# Substitutions in a nanobody against an EF-hand domain-containing protein

The target was an EF-hand domain-containing protein: MNTTDGTGHLNLQEFKHLWNKIKQWKLVFTRFDTDKSSTISSFEMRNALTEAGFQLNIQLYDIICMRYANEHMELDFDSYISCLVRLEGMFRAFKAFDRDGDGLIKLNVFQWLQLTMYA

The starting nanobody (numbered sequentially, not by an antibody scheme): QVQLVESGGGLVQAGGSLRLSCTASGYGSDFEFMAWYRQAPGKERELVAAIGLYGGTKYADSVKGRFTISRDNTKNTVSLQMDSLKPEDTAVYYCNAVRLRPGSRRYESFWGQGTQVTVSS

Here is the predicted structure of the unmutated complex.
């Protein structure tokens, strides 16, 4: 039986934590948007992701840019936040299956669908 | 000065294959992104495929499974293998290369002159 207290749904404390992260991510975006264009370059996005606490391999940056950047290879604030919220959700979903904390999970097909659908 | 030279266009029967190639040359030619776009008469230019410096790719839904983009970073060459061609693939195909402008946080984009691909039924 699921409980609302940490078993697969965000409780109030977890929701407040995500909201505080979003506020911090806005500060990061604002810092890189020095010309106040409301965009940051895909190159600056690499540094922004690191400053926001995400450690990604180099191949993922290409994928992120292809998915979230416009044809000028820039991200507006909405695309930037959408990317970070999705990454946060995917890492949280992964950690829910990674009970040993070793960065590896074994999933059956239904667990894989569950993980990819939350993201 | 950056120059993009395209090749490989032409006339082909439906179901056939073509391989487009584009080489970018010029000082500062580490192009982070390279792409192929196409434009049919009376239609807007559309992205066909794009590839990043580290191998990330993107395809238009209409070409997934039929087209394959690749690049050779040592030669700044991007290629588009087009298989199972359909008459609706008929268009002018443009090579695109994108790099960070030197000393800037903004990207600059370069375009080839285009190569015609015609798929007959």
């Amino acid at each position: 039986m699921n409980t609302t207290d940490g078993t697969g749904h965000l409780n109030l404390q977890e929701f407040k934590h995500l909201w505080n992260k979003i506020k911090q991510w806005k500060l990061v975006f604002t810092r890189f948007d020095t010309d106040k264009s409301s965009t940051i370059s895909s190159f600056e996005m690499r540094n922004a992701l690191t400053e926001a606490g995400f450690q990604l391999n180099i191949q993922l940056y290409d994928i992120i840019c292809m998915r979230y950047a416009n044809e000028h290879m820039e991200l507006d604030f909405d695309s930037y936040i959408s990317c970070l919220v999705r990454l946060e959700g995917m890492f949280r979903a992964f950690k829910a299956f990674d009970r040993d904390g070793d960065g590896l999970i074994k999933l059956n097909v239904f667990q894989w669908l569950q993980l990819t659908m939350y993201a | 000065q950056v120059q993009l030279v395209e090749s490989g266009g032409g006339l082909v029967q439906a179901g056939g294959s073509l391989r487009l190639s584009c080489t970018a040359s010029g000082y500062g030619s580490d192009f982070e992104f390279m792409a192929w776009y196409r434009q049919a008469p009376g239609k807007e230019r559309e992205l066909v495929a794009a590839i990043g410096l580290y191998g990330g790719t993107k395809y238009a839904d209409s070409v997934k499974g039929r087209f394959t983009i690749s690049r050779d970073n040592t030669k700044n060459t991007v290629s588009l293998q087009m298989d199972s061609l359909k008459p609706e693939d008929t268009a002018v195909y443009y090579c695109n290369a994108v790099r960070l402008r030197p000393g800037s946080r903004r990207y600059e984009s370069f375009w080839g002159q285009g190569t015609q691909v015609t798929v007959s039924s």

All structures and binding changes here came from a model's prediction of each variant's interface, and none was measured.

## Step 1: Gly56 to Ala

The Gly56 to Ala variant was predicted to be a stronger binder than the starting design. In CDR2, glycine had only grazed the target's Asp62, Ile63 and Met66. Alanine rested against Asp62 and Ile63 and hydrogen-bonded to Asp62 through its backbone.

The methyl group probably seated the loop better on this helix, outweighing the loss of hydrogen bonds from binder Lys58 to target Met66 and from binder Arg105 to target Ser41. This variant became the parent, the design on which further substitutions were made.

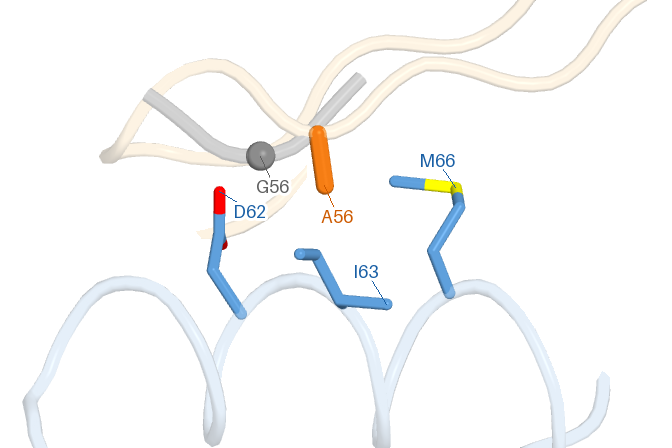
Gly56 to Ala beside target Asp62, Ile63 and Met66, with the old residue gray, the new one orange and the target's residues blue. These views use one predicted model apiece and draw its polar contacts as dashes; the text follows the consensus of the predictions, so the two can differ.

## Step 2: Val98 to Leu

Val98 was changed to Leu, and the predicted outcome for binding was an improvement. This CDR3 valine had scarcely reached the target's Glu71 and Met73, whereas leucine lay against His72 and Met73. The longer hydrophobic side chain likely closed a gap to that target loop.

Binder Arg105 regained its backbone hydrogen bond to target Ser41 and met Phe43, though it gave up a salt bridge to Asp35. Leu98 joined Ala56 in the parent.

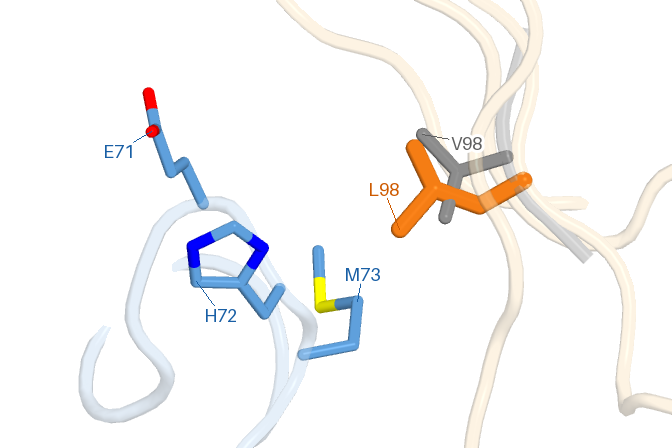
Val98 to Leu beside target Glu71, His72 and Met73.

## Step 3: Gly52 to Asn, Gly55 to Glu, Tyr107 to Ile

Upon changing Gly52 to Asn, Gly55 to Glu and Tyr107 to Ile, the complex was predicted to form far less readily. In the parent, both CDR2 glycines lay by the target's Asp62, and Tyr107 in CDR3 covered the target's Ser41, Ser42, Phe43 and Met73.

The variant could not be placed reliably, so its contacts were unknown. A new negative charge beside Asp62 and the loss of the aromatic ring were both plausible causes, but this step could not separate them. The parent was kept.

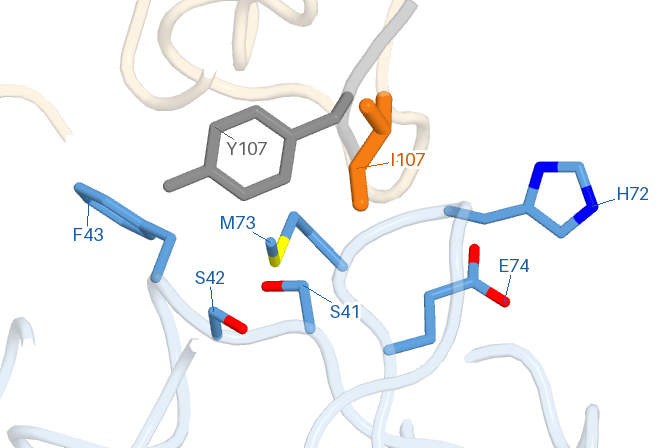
Tyr107 to Ile, laid onto the parent's pose, near target Ser41, Ser42, Phe43 and Met73.

## Step 4: Lys58 to Arg

As far as predicted binding went, Lys58 to Arg was about neutral. Both side chains leaned on the target's Met66 from CDR2, and arginine added a hydrogen bond to the backbone of target Ala69. Their similar aliphatic stems probably did the same job, and the extra bond brought no evident benefit. Lys58 stayed.

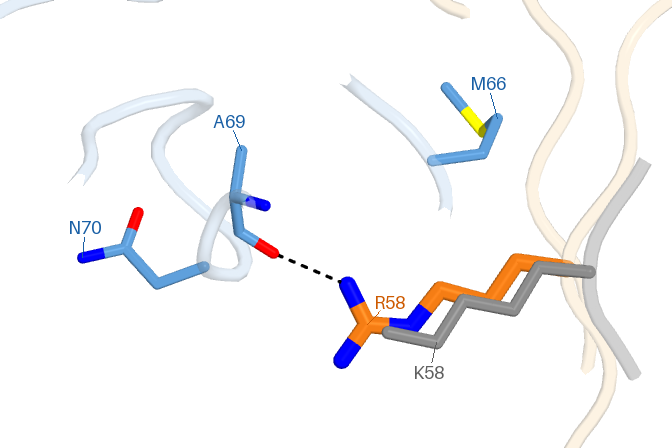
Lys58 to Arg beside target Met66, Ala69 and Asn70.

## Step 5: Tyr54 to Gln, Gly55 to Ser, Ala56 to Trp

Together, Tyr54 to Gln, Gly55 to Ser and Ala56 to Trp were predicted to strongly disfavor complex formation. The parent's backbone along this CDR2 stretch had hydrogen-bonded to the target's Asp62, with Ala56 tucked against the target's Asp62, Ile63 and Met66.

No dependable arrangement emerged for the variant. Tryptophan may have been too large for the space, or the turn may have needed glycine's flexibility. None of these substitutions was carried forward.

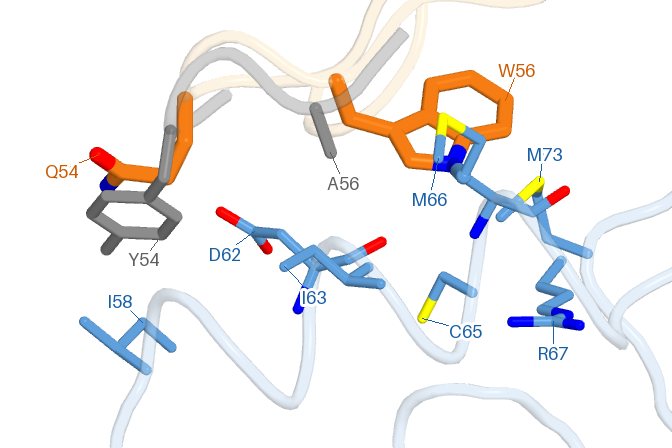
Ala56 to Trp and Tyr54 to Gln near target Ile58, Asp62, Ile63 and Met66.

## Step 6: Tyr107 to Arg

The Tyr107 to Arg variant was predicted to be a far weaker binder than the parent. Tyrosine had spread across the target's Ser41, Ser42, Phe43 and Met73, and with arginine the model could not settle on a binding position.

As a lone substitution, this tied the loss to position 107. A flat aromatic ring probably suited the phenylalanine and methionine surface much better than a flexible, charged chain. Tyr107 was retained.

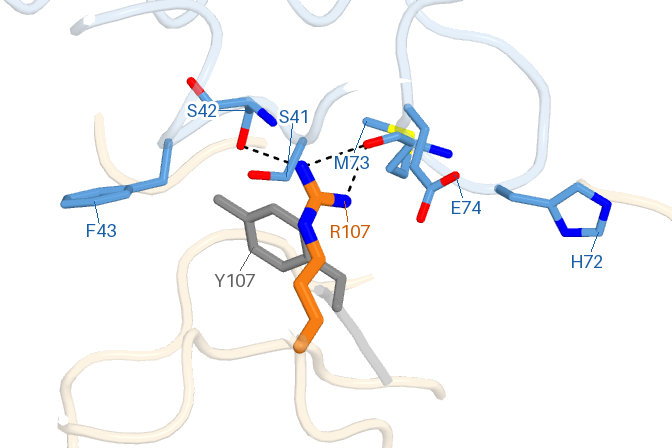
Tyr107 to Arg near target Ser41, Ser42, Phe43 and Met73.

## Step 7: Leu53 to Ser, Leu100 to Lys, Arg105 to Ser

The binder received Leu53 to Ser, Leu100 to Lys and Arg105 to Ser, and the computed outcome was essentially no change. Position 53 in CDR2 only skimmed the target's Asp62 either way. In CDR3, Lys100 lay on target Phe43 as leucine had.

Ser105 lacked arginine's contact with Phe43, but kept the backbone hydrogen bond to target Ser41 and hydrogen-bonded to Glu44. These positions appeared tolerant, although offsetting effects could not be excluded. The parent was unchanged.

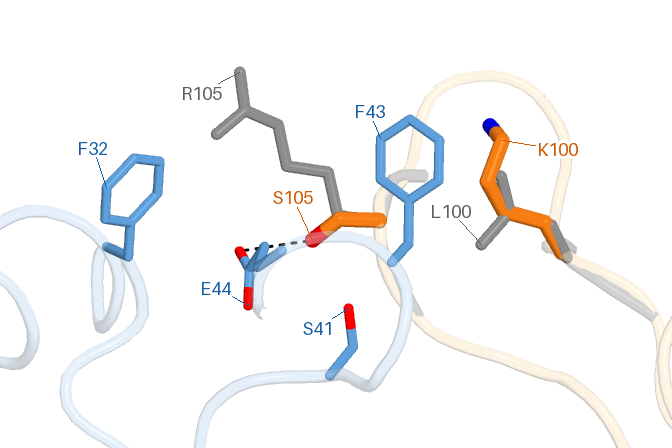
Arg105 to Ser and Leu100 to Lys beside target Ser41, Phe43 and Glu44.

## Step 8: Tyr54 to Lys

With Tyr54 changed to Lys, the complex was expected to form about as readily. Lysine reproduced tyrosine's contacts with the target's Ile58 and Asp62, including the backbone hydrogen bond to Asp62. This CDR2 position apparently needed no ring, since lysine's methylene groups could cover the same residues. The parent kept Tyr54.

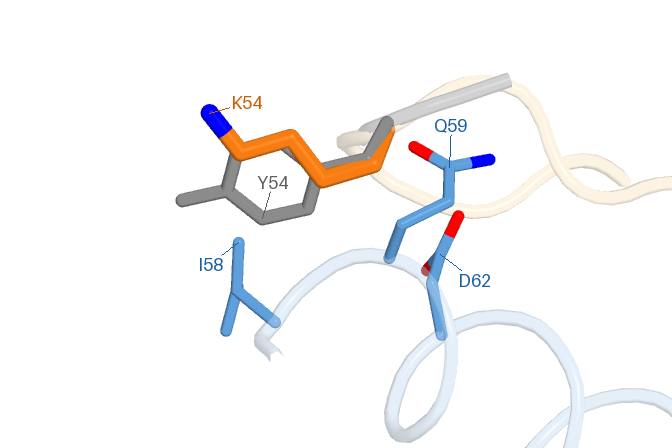
Tyr54 to Lys beside target Ile58, Gln59 and Asp62.

## Step 9: Arg106 to Thr

For predicted binding, Arg106 to Thr was highly detrimental. From CDR3, arginine had reached into an acidic target loop, forming salt bridges with Asp35 and nearby Glu74 and hydrogen bonds with Ser37 and Thr39. Threonine made no lasting contact, presumably being too short and lacking the charge.

New hydrogen bonds from binder Tyr37 and Lys58 to the target's backbone did not compensate, and the substitution was dropped.

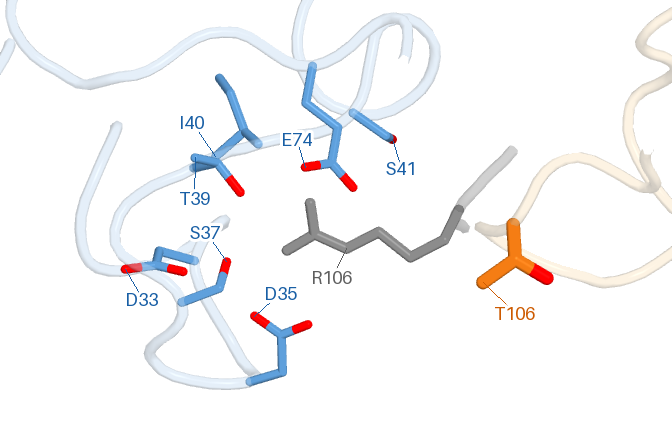
Arg106 to Thr near target Asp35, Ser37, Thr39 and Glu74.

## Step 10: Arg106 to Leu

Arg106 to Leu strongly disfavored complex formation in the prediction. Leucine merely brushed the target's Glu74, and arginine's salt bridges and hydrogen bonds were gone. Hydrophobic bulk seemed to be no use at a site lined with carboxylates and hydroxyls, so Arg106 remained.

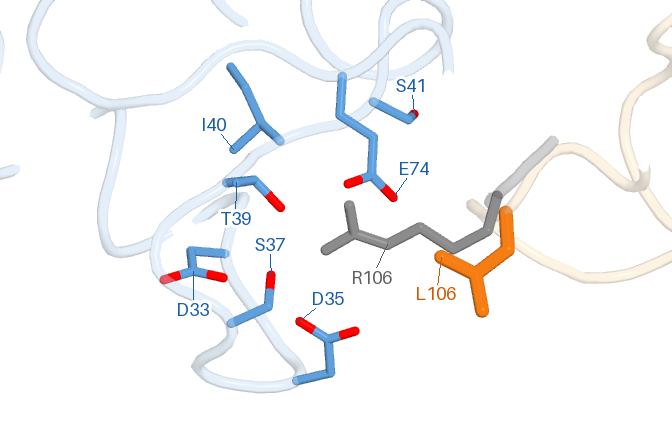
Arg106 to Leu near target Asp35, Ser37, Thr39 and Glu74.

## Step 11: Ala50 to Ile, Leu98 to Ser, Tyr107 to Leu

The variant with Ala50 to Ile, Leu98 to Ser and Tyr107 to Leu was modelled as a far weaker binder than the parent. Ile50 in CDR2 gained contact with the target's Met66 and Met73. Ser98, however, lost leucine's hold on target His72 and Met73, and Leu107 reached only Met73, leaving target Ser41, Ser42 and Phe43.

Thinner CDR3 packing was a likely contributor, though no single substitution could be blamed. All were discarded.

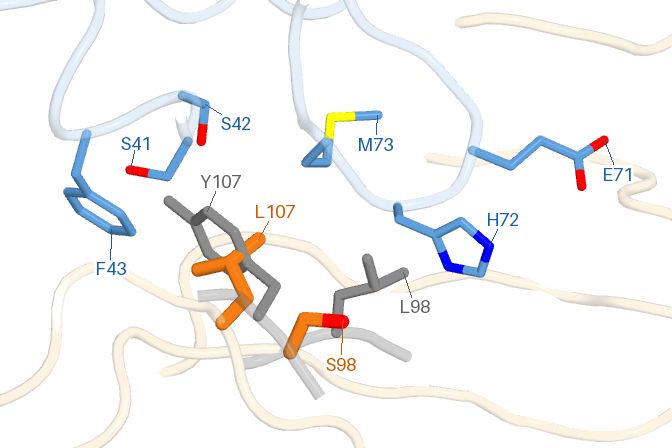
Tyr107 to Leu and Leu98 to Ser near target Ser42, Phe43, His72 and Met73.

## Step 12: Ala50 to Ile

Ala50 to Ile was made alone, and the predicted outcome was a decline. Alanine had hardly met the target's Met66, while isoleucine pressed on both Met66 and Met73. Meanwhile binder Leu98 lost target His72, and binder Arg105 and Tyr107 lost target Phe43, although Tyr107 gained a hydrogen bond to Ser42.

The added bulk may have nudged CDR3 out of place. The decline was smaller than in step 11, suggesting that the other substitutions there had done further harm. Ala50 stayed.

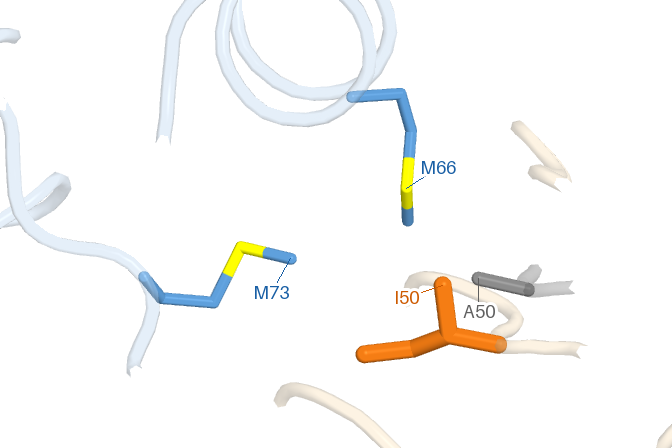
Ala50 to Ile beside target Met66 and Met73.

## Step 13: Ile51 to Val, Ala56 to Ile, Tyr107 to Phe

After Ile51 to Val, Ala56 to Ile and Tyr107 to Phe, the complex was predicted to form far less readily. In the parent, Ile51 had been marginal to the target's Met66, Ala56 had fitted closely against that same helix, and Tyr107 had covered the patch around target Phe43.

The variant's placement was too uncertain to read contacts from. A branched residue at 56 might have crowded the helix, but a cost from trimming residue 51 or removing tyrosine's hydroxyl was also possible. The parent stood.

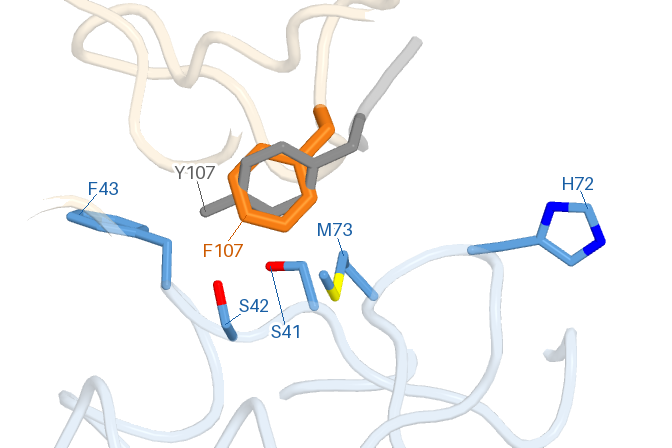
Tyr107 to Phe near target Ser41, Ser42, Phe43 and Met73.

## Step 14: Arg106 to Gln

In terms of computed binding, Arg106 to Gln was severely detrimental. Although glutamine can donate hydrogen bonds, it held none of arginine's target partners, Asp35, Ser37, Thr39 and Glu74. Binder Leu98 and Tyr107 also slipped off target His72 and Phe43, respectively.

Taken with threonine and leucine, this suggested that the site needed arginine's reach and positive charge, and that polarity alone was insufficient. Arg106 was kept.

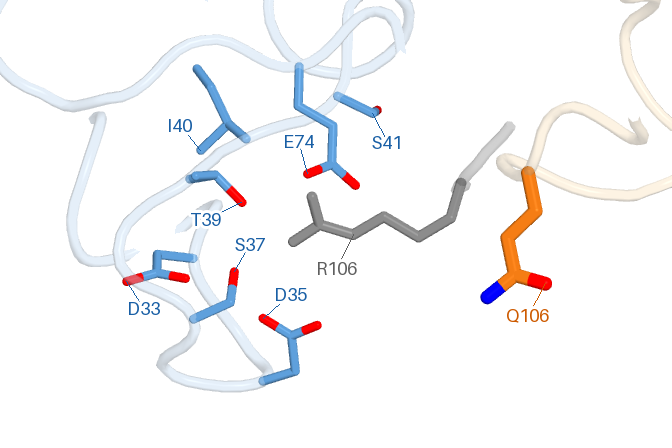
Arg106 to Gln near target Asp35, Ser37, Thr39 and Glu74.

## Step 15: Phe33 to Lys, Gly52 to Arg, Lys58 to Met

Phe33 to Lys, Gly52 to Arg and Lys58 to Met were together predicted to favor complex formation. Gly52 had made only glancing contact with the target. Arg52 formed a salt bridge with target Asp62, hydrogen-bonded to its backbone and to Ser42, and lay along Cys65 and Met66.

In CDR1, Phe33 had covered target Cys65, Met66 and Met73, while Lys33 kept only Met73. Met58 rested on target Met66 as lysine had. Arginine may have taken over space vacated by the phenyl ring while adding a complementary charge, but no variant isolated its effect. All three substitutions entered the parent.

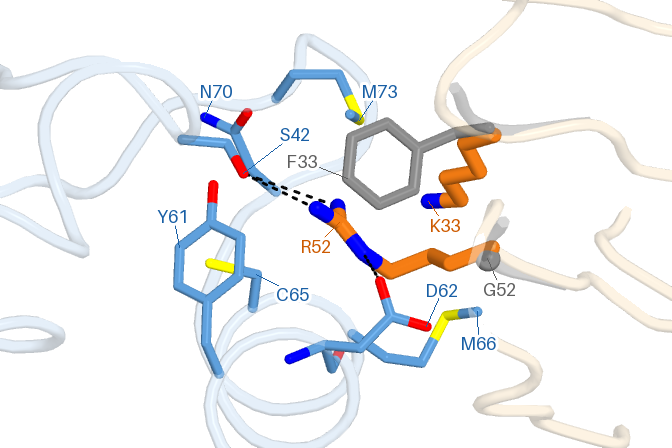
Gly52 to Arg and Phe33 to Lys beside target Ser42, Asp62, Cys65, Met66 and Met73.

## Step 16: Ala56 to Val, Thr57 to Glu, Arg105 to Leu

The variant carrying Ala56 to Val, Thr57 to Glu and Arg105 to Leu was predicted to bind far more weakly than the new parent. There, Ala56 had nestled against target Asp62 and Ile63, Thr57 had just reached target Met66, and Arg105 had formed salt bridges with target Asp35 and Glu44.

The model found no trustworthy fit for the variant. Valine may have crowded the helix, and the shift toward negative charge may have suited this acidic surface poorly. Since serine had been tolerated at 105 in step 7, losing that arginine was not an obvious explanation by itself. The parent was retained.

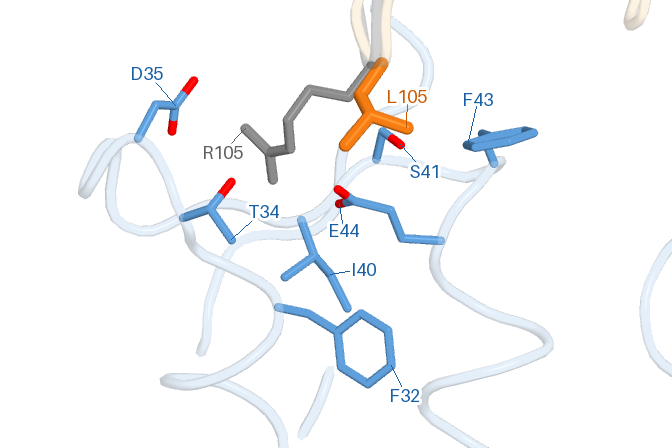
Arg105 to Leu, laid onto the parent's pose, near target Phe32, Asp35, Ser41 and Glu44.

## Step 17: Leu100 to Asn

Leu100 was changed to Asn, and the predicted outcome was no real change. Asparagine sat against the target's Phe43 as leucine had, so this CDR3 contact apparently did not require a hydrophobic residue.

Binder Arg105 gained a salt bridge to target Asp33 but lost its bond to Ser41, and binder Arg106 lost its hydrogen bonds to target Ser37 and Thr39 while keeping its salt bridges. Leu100 stayed.

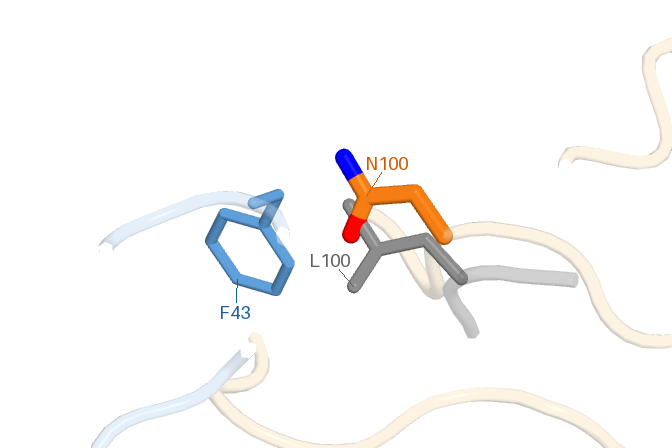
Leu100 to Asn beside target Phe43.

## The resulting design and what the target wants

The best design overall came from step 15: QVQLVESGGGLVQAGGSLRLSCTASGYGSDFEKMAWYRQAPGKERELVAAIRLYGATMYADSVKGRFTISRDNTKNTVSLQMDSLKPEDTAVYYCNALRLRPGSRRYESFWGQGTQVTVSS

It carried Phe33 to Lys, Gly52 to Arg, Gly56 to Ala, Lys58 to Met and Val98 to Leu. Its predicted binding was far better than the starting nanobody's, with moderate confidence in the modelled interface.

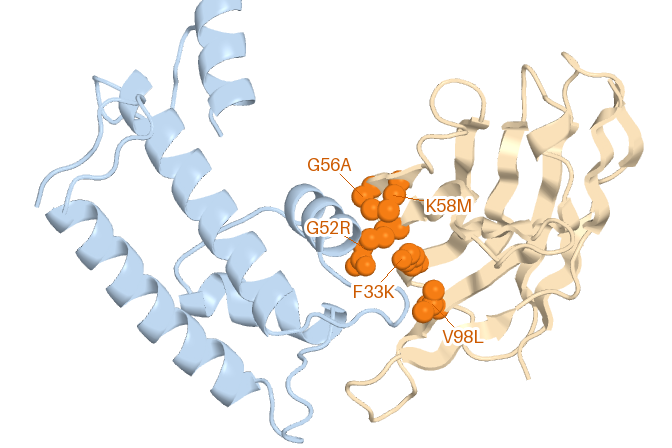
The whole final complex, with the target pale blue, the binder pale orange and the side chains that differ from the start as orange spheres.

In CDR3, the predictions favored arginine at 106 to pair with the target's Asp35 and Glu74, tyrosine at 107 to cover its Ser42, Phe43 and Met73, and leucine at 98 to reach its Met73. In CDR2, they favored a backbone at 54 to 56 that hydrogen-bonded to target Asp62, with a small alanine at 56. They also favored Arg52 facing that aspartate, as part of a set with Lys33 and Met58. Binder positions 54 and 100 accepted other side chains, as did 53 and 105 in one combined variant.

The predictions argued against an uncharged residue at binder position 106, arginine at 107 and the bulk of isoleucine at 50. Every variant that replaced Gly55, put something larger than alanine at 56 or tried another residue at 107 also fared poorly, although those substitutions came in combinations and the evidence against each was less direct.